User: The binder covers a helical surface of a post-transcriptional regulator from Jeotgalibaca, where a tryptophan, leucines and tyrosines lie among charged side chains.

The target is: MAEENTDFYEELRPWFELKVSEFSKEGYSNIETDDLILCFKSFVWKHSIPSYYYQQVADILNASVNQYFDYKSLEAQVYNVSSLEEINFEEFF

The starting 66-residue minibinder is: NNKESYDETFEKLISLIKKSSKDKKEVLRYQLRTIKKHDSEWFEEVLKFLDEKGYSEEKVEKFIAQ

The predicted pose of the binder on its target:
């Protein structure tokens, strides 16, 4: 029985901390635990979250630096479109 | 079945700890406690996995109780 609430990501935080430690040893020490959590909230698990705890842990342990940078690349594209309001992209959307 | 999935995830944890963690023993203890707290079915499979590797359930429970 899993109960979704505001504490869901905090219950998983130890796993995110462990993964971020791995990223740091790979040379990416500027990726913080909260950065990876936000990546999961807004990208990896945006539309669905595995229903079982061990699967949720598996997703975290299997995260890669490439997956994180795919998220950052997509985030930058969305932000860039928004910041070009003076070009009036709204007419094309 | 599902035993392979449980074991695979735990093996990934072990591999990650071996590569990344400074304090491997303490990280393992903490995450075993976390598994036991949140997913009793997974924890039971972890106990079986470790028993097959020569770590009895009694030893594992004693390890995480420290």
């Amino acid at each position: 029985m899993a109960e979704e609430n505001t504490d869901f990501y905090e219950e998983l935080r130890p796993w995110f901390e462990l993964k971020v430690s791995e990223f740091s040893k790979e040379g990416y020490s500027n990726i913080e635990t909260d950065d990876l959590i936000l990546c999961f909230k807004s990208f990896v698990w945006k539309h669905s979250i595995p229903s079982y705890y061990y699967q949720q842990v598996a997703d975290i342990l299997n995260a890669s630096v490439n997956q994180y940078f795919d998220y950052k690349s997509l985030e930058a594209q969305v932000y860039n479109v928004s910041s070009l309001e003076e070009i009036n992209f709204e007419e094309f959307f | 079945n599902n035993k392979e999935s449980y074991d695979e995830t735990f093996e990934k944890l072990i591999s990650l700890i071996k590569k990344s963690s400074k304090d491997k023993k303490e990280v393992l203890r903490y995450q075993l406690r976390t598994i036991k707290k949140h997913d009793s079915e997974w924890f039971e499979e972890v106990l079986k996995f470790l028993d097959e590797k020569g770590y009895s359930e009694e030893k594992v429970e004693k390890f995480i109780a420290q």

How do they meet?

Reply: The binder's first helix runs from target Tyr54 past Trp15 and Leu18 to Glu22. Its second covers target Pro14 and Trp15, and the following loop and third helix meet Tyr53 and Tyr54. All structures and outcomes here come from computation, with nothing measured at the bench.

User: What does p.Ser5Ala/p.Tyr6Phe/p.Lys12Arg do to the binder? Ser5 and Tyr6 rest on target Tyr54, while Lys12 grazes Leu61 and Asn62.

Reply: Predicted binding is essentially unchanged, so the start is kept. Ala5 and Phe6 still meet target Tyr54. Arg12 gains hydrogen bonds and a salt bridge to target Glu22, perhaps offset by repulsion from target Lys19.

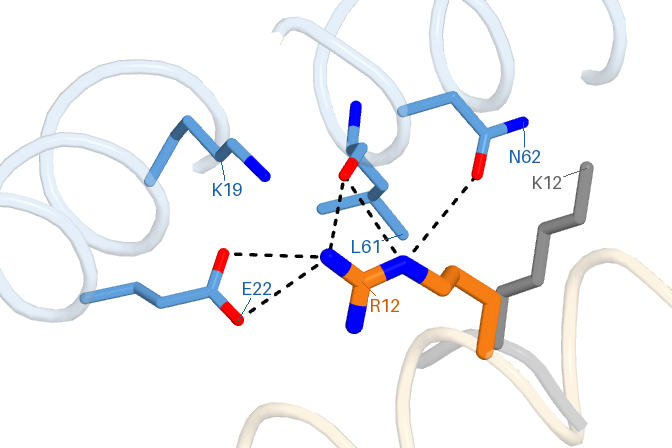
Binder p.Lys12Arg, old side chain gray and new orange, with target Lys19, Glu22, Leu61 and Asn62 in blue. Only one of the repeated predictions is pictured each time, with dashes for its possible hydrogen bonds; the discussion ignores those that don't recur across predictions.

User: And p.Thr9Trp/p.Leu16Glu/p.Asp39Phe? Thr9 touches target Ala58, Leu16 covers Leu18 and Glu22, and loop residue Asp39 meets Tyr53 and hydrogen-bonds to Tyr54's backbone.

Reply: A large predicted loss, with no reliable placement of the binder. Crowding at position 9, charge repulsion at 16 or the missing loop hydrogen bond could each contribute.

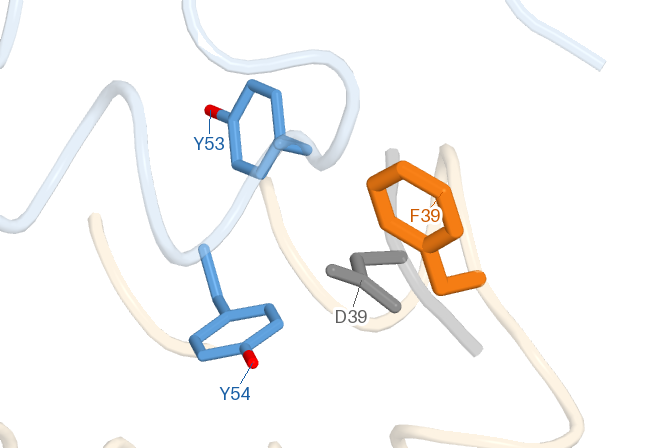
Binder p.Asp39Phe overlaid on the earlier pose, with target Tyr53 and Tyr54.

User: What about p.Tyr6Phe/p.Gln31Asn/p.Asp39His? Tyr6 and Asp39 meet target Tyr54; Gln31, in the second helix, touches target Trp15 and hydrogen-bonds to Pro14's backbone.

Reply: This is predicted to diminish binding sharply and leaves the pose uncertain. Shorter asparagine may not reach the backbone, and histidine may suit the loop poorly.

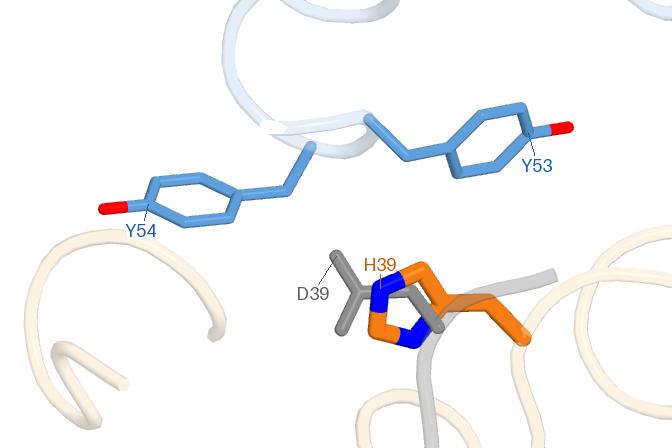
Binder p.Asp39His with target Tyr53 and Tyr54.

User: How does p.Tyr6Ile/p.Leu13Phe/p.Asp39Gln fare? Leu13 lies against target Trp15, the other two against the target's tyrosine patch.

Reply: It brings a predicted loss. Ile6 keeps target Tyr54, Phe13 adds Leu18, and Gln39 hydrogen-bonds to both tyrosines' backbones. Binder Thr34 shifts off target Trp15, but the contacts offer no clear explanation.

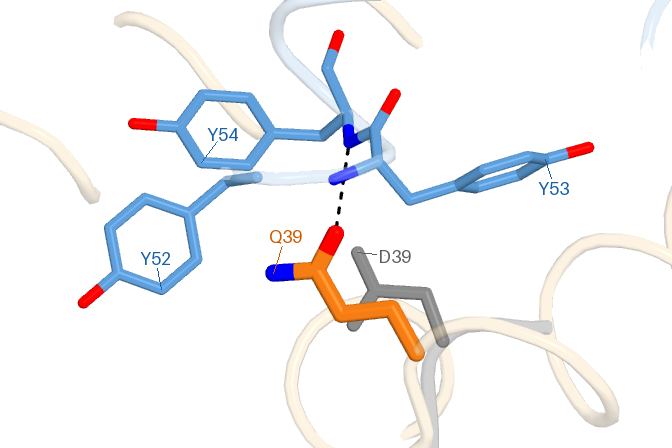
Binder p.Asp39Gln with target Tyr52, Tyr53 and Tyr54.

User: And p.Lys12His/p.Thr34Tyr/p.His38Tyr? Lys12 skims target Leu61 and Asn62, Thr34 touches Trp15, and His38 meets Tyr53 and hydrogen-bonds to Glu11.

Reply: Predicted binding falls steeply, and no dependable complex emerges. The tyrosines may be too bulky for this face of the second helix.

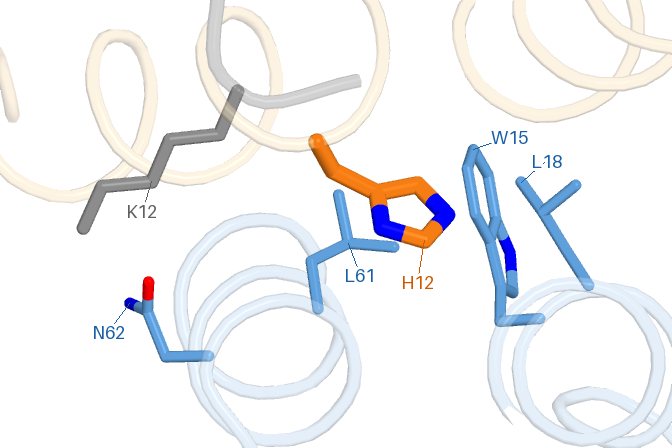
Binder p.Lys12His overlaid on the earlier pose, with target Trp15, Leu18, Leu61 and Asn62.

User: What of p.Leu13Met/p.Gln31Glu/p.Asp39Leu? Leu13 and Gln31 touch target Trp15, and Gln31 and Asp39 hydrogen-bond to the target's backbone.

Reply: The predicted loss is large, the arrangement unresolved. Charged glutamate cannot donate a hydrogen bond as glutamine does, and leucine's side chain forms none, so both backbone links may be gone.

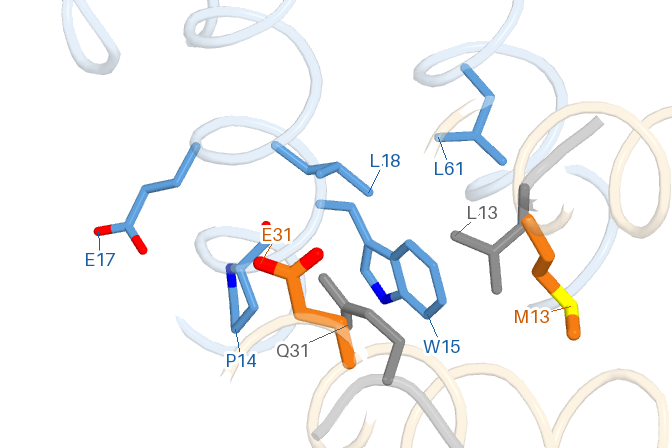
Binder p.Gln31Glu/p.Leu13Met overlaid on the earlier pose, with target Pro14, Trp15 and Leu18.

User: Consider p.Leu13Ile/p.Leu16Arg/p.Thr34Ile. Leu13 and Thr34 contact target Trp15, and Leu16 covers Leu18 and Glu22.

Reply: The design is predicted to diminish binding greatly. Both isoleucines keep target Trp15. Arg16 pairs with target Glu22 but leaves Leu18 and approaches the target's Lys19, while binder Lys19 loses its salt bridge and Gln31 its backbone bond. The new charge pair seems a poor trade.

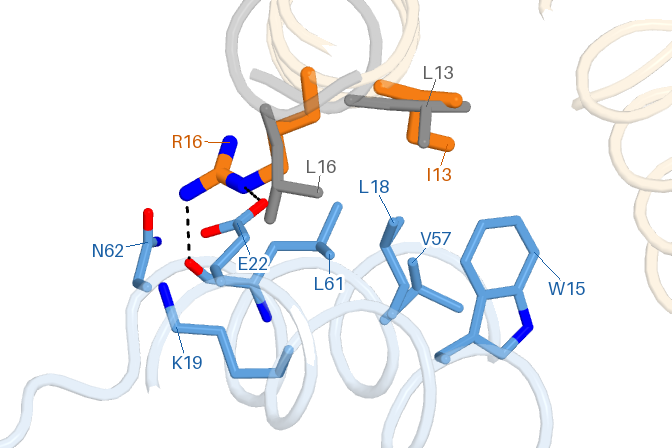
Binder p.Leu16Arg/p.Leu13Ile with target Trp15, Leu18, Lys19, Glu22 and Leu61.

User: And p.Thr9Val/p.Gln31Phe/p.Trp42Phe? Thr9 touches target Ala58, Gln31 meets Pro14 and Trp15, and third-helix Trp42 spans Tyr53, Tyr54 and Val57.

Reply: A predicted gain makes this the best design so far, and all three replacements carry forward. Val9 keeps target Ala58, and Phe42 retains only Tyr54. Phe31 exchanges a hydrogen bond for packing across target Pro14, Trp15 and Leu18. Covering that nonpolar patch plausibly helps, though its contribution is not isolated.

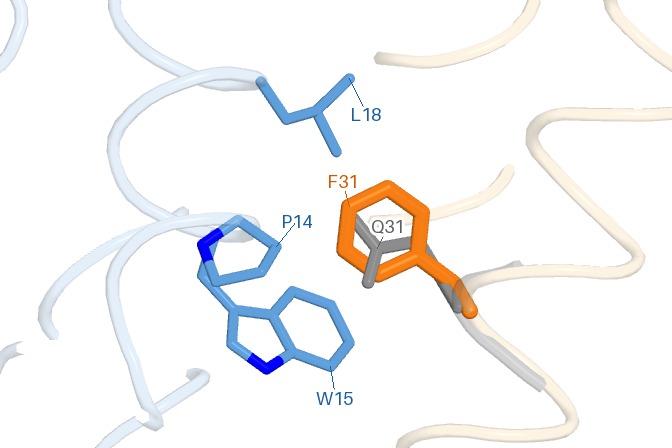
Binder p.Gln31Phe with target Pro14, Trp15 and Leu18.

User: From there, what does p.Phe31Gln/p.Lys37Gln/p.Phe42Tyr do? Phe31 covers that patch, Lys37 brushes target Glu11, and Phe42 meets Tyr54.

Reply: It gives a large predicted loss without a trustworthy pose. Glutamine gives up the ring's packing, but the starting design accommodates it, so the other replacements may share the blame.

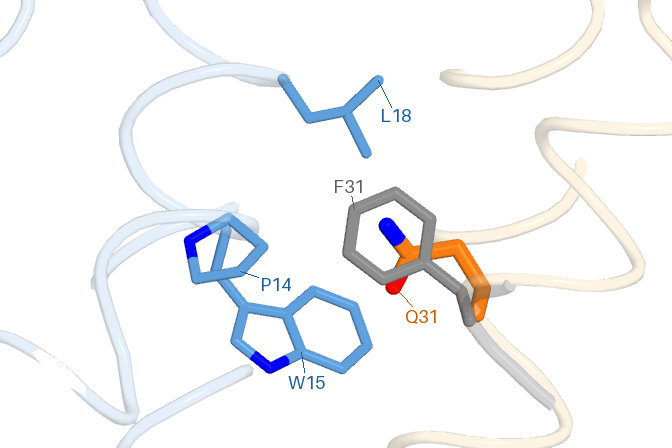
Binder p.Phe31Gln overlaid on the earlier pose, with target Pro14, Trp15 and Leu18.

User: How about p.Glu4Met/p.Tyr30Phe/p.Thr34Leu? Glu4 hydrogen-bonds to target Asn62, Tyr30 touches Pro14, and Thr34 touches Trp15.

Reply: Together they are predicted to boost binding, and this becomes the best design so far. Met4 only grazes the target, Phe30 keeps Pro14, and Leu34 reaches both Pro14 and Trp15. Extending the hydrophobic cover beside binder Phe31 may outweigh the lost hydrogen bond.

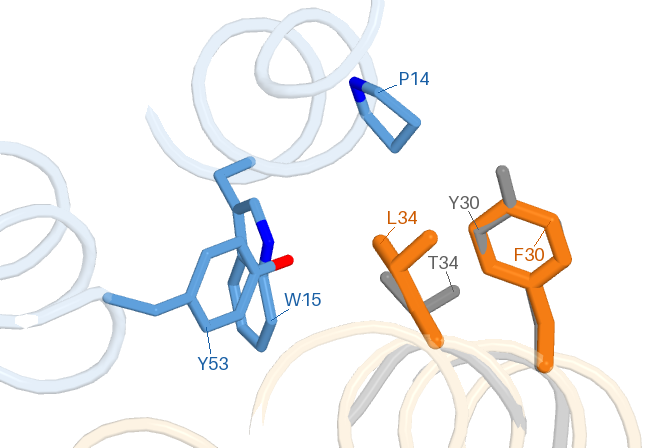
Binder p.Thr34Leu/p.Tyr30Phe with target Pro14, Trp15 and Tyr53.

User: And p.Phe31Leu/p.Leu34Phe/p.Phe42Tyr? Phe31 and Leu34 share target Pro14 and Trp15, while Phe42 rests on Tyr54.

Reply: Expected binding drops heavily, and the binder has no clear placement. Swapping ring and branched chain may spoil the fit, or Tyr42's hydroxyl may be unwelcome.

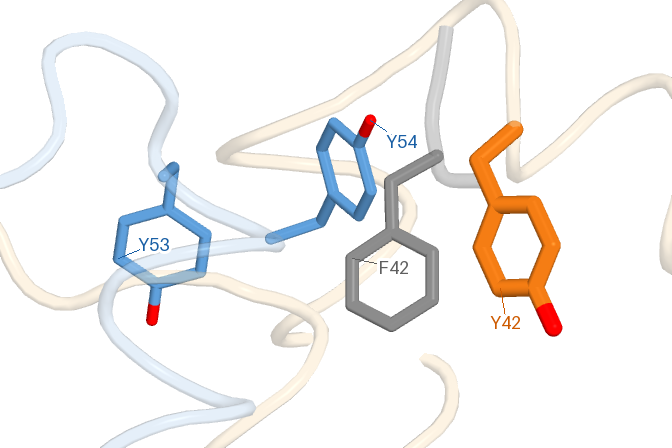
Binder p.Phe42Tyr overlaid on the earlier pose, with target Tyr53 and Tyr54.

User: What happens with p.Tyr6Lys/p.Val9Thr/p.Phe31His? Tyr6 meets target Tyr54, Val9 now touches Val57 and Ala58, and Phe31 covers Pro14, Trp15 and Leu18.

Reply: The prediction is about level, so nothing carries forward. Lys6 and Thr9 keep the same partners. His31 loses target Leu18 but packs against Pro14 and Trp15 and hydrogen-bonds to Pro14's backbone, suggesting that a polar ring can substitute.

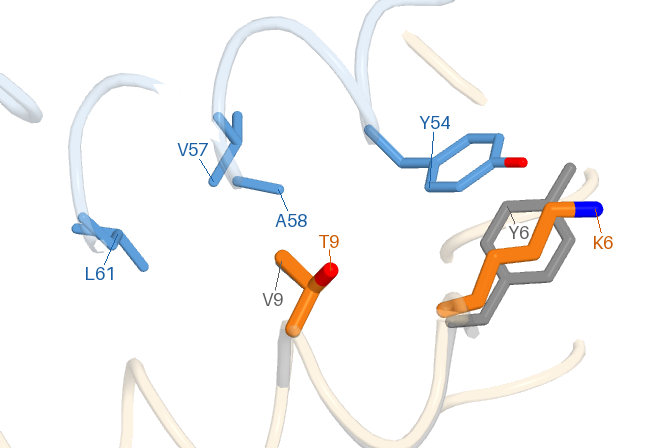
Binder p.Val9Thr/p.Tyr6Lys with target Tyr54, Val57, Ala58 and Leu61.

User: And p.Lys12Trp/p.Ser21Glu/p.Phe31Ala? Lys12 lies on target Leu61 near Lys19, Ser21 skims Leu18, and Phe31 covers the nonpolar patch.

Reply: A large loss is predicted. Trp12 hydrogen-bonds to target Leu61's backbone and Glu21 pairs with Lys25, but Ala31 retains only Trp15. Those additions probably cannot repay the lost central packing.

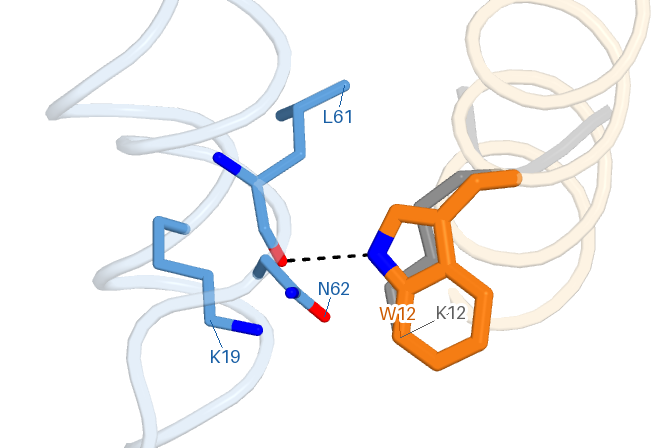
Binder p.Lys12Trp with target Lys19, Leu61 and Asn62.

User: What about p.Val9Ile/p.Lys19Ile/p.Phe42His? Val9 touches target Val57 and Ala58, binder Lys19 forms salt bridges with Glu22 and Glu26, and Phe42 meets Tyr54.

Reply: These are predicted to diminish binding severely, with no settled pose. Isoleucine cannot keep the salt bridges, though extra bulk at 9 or polarity at 42 might also matter.

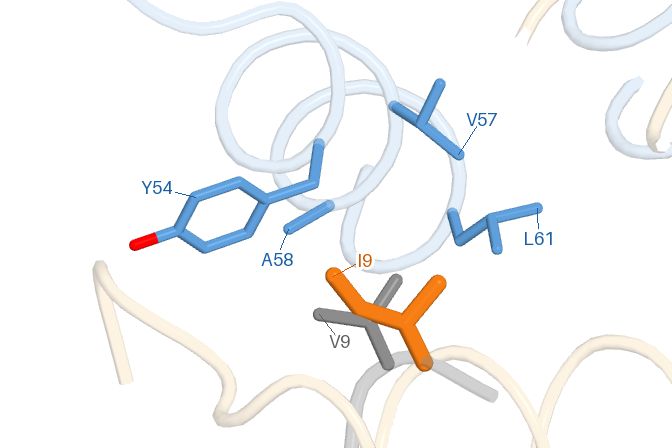
Binder p.Val9Ile overlaid on the earlier pose, with target Tyr54, Val57, Ala58 and Leu61.

User: And p.Leu16Arg/p.Ile35Met/p.His38Met? Leu16 covers target Leu18, Lys19 and Glu22, Ile35 touches Trp15, and His38 meets Glu11 and Tyr53.

Reply: The result is a large predicted loss. Both methionines maintain packing, but the hydrogen bond to target Glu11 disappears. Arg16 again takes target Glu22 from binder Lys19 and sits near the target's own Lys19, a probably unfavorable exchange.

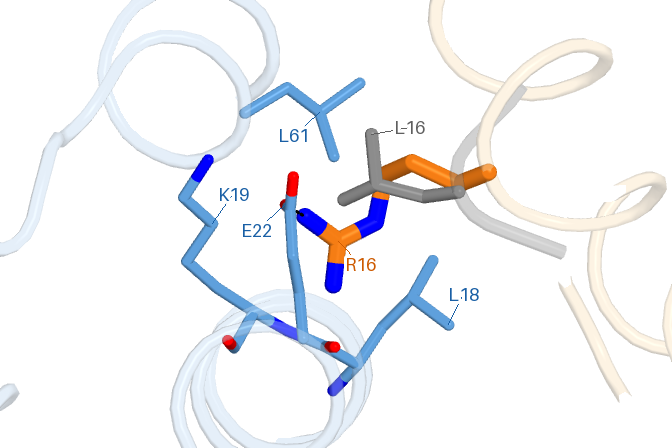
Binder p.Leu16Arg with target Leu18, Lys19, Glu22 and Leu61.

User: How does p.Lys3Pro/p.Lys19Arg/p.Ser20Leu do? Lys3 brushes target Gln55, binder Lys19 pairs with Glu22 and Glu26, and Ser20 touches target Ser21.

Reply: Predicted binding hardly moves, and the replacements are not kept. Pro3 makes no lasting contact, Arg19 pairs only with target Glu22, and Leu20 lies across target Ser21, Glu22 and Lys25. Added packing may balance the lost salt bridge.

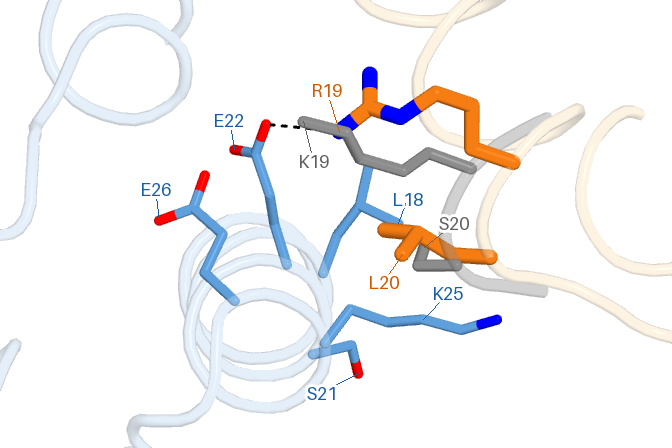
Binder p.Ser20Leu/p.Lys19Arg with target Ser21, Glu22, Lys25 and Glu26.

User: Which design is best overall?

Reply: The one carrying p.Glu4Met/p.Thr9Val/p.Tyr30Phe/p.Gln31Phe/p.Thr34Leu/p.Trp42Phe, a predicted gain over the start with a confidently modelled interface.

Its sequence is: NNKMSYDEVFEKLISLIKKSSKDKKEVLRFFLRLIKKHDSEFFEEVLKFLDEKGYSEEKVEKFIAQ

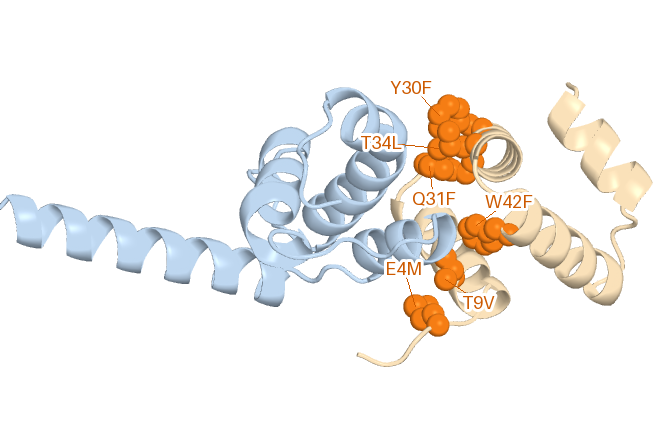
The whole final complex, target pale blue and binder pale orange, with side chains that differ from the start as orange spheres.

User: What does this target want from a binder?

Reply: The predictions favor hydrophobic cover over target Pro14, Trp15 and Leu18, supplied by binder Leu13, Leu16, Phe30, Leu34, Ile35 and a ring at 31, either phenylalanine or histidine. Around target Tyr53 to Ala58, they favor a compact valine or threonine at binder position 9, aspartate at 39 and phenylalanine at 42, while position 6 is more permissive. At the edges, they favor binder His38 by target Glu11 and a positive residue at binder position 19 by target Glu22.

They disfavor charge at binder position 16, aromatic rings at 34, alanine at 31, tyrosine or histidine at 42, and giving up central packing for peripheral salt bridges. Because the replacements come in groups, each single-position preference remains an inference.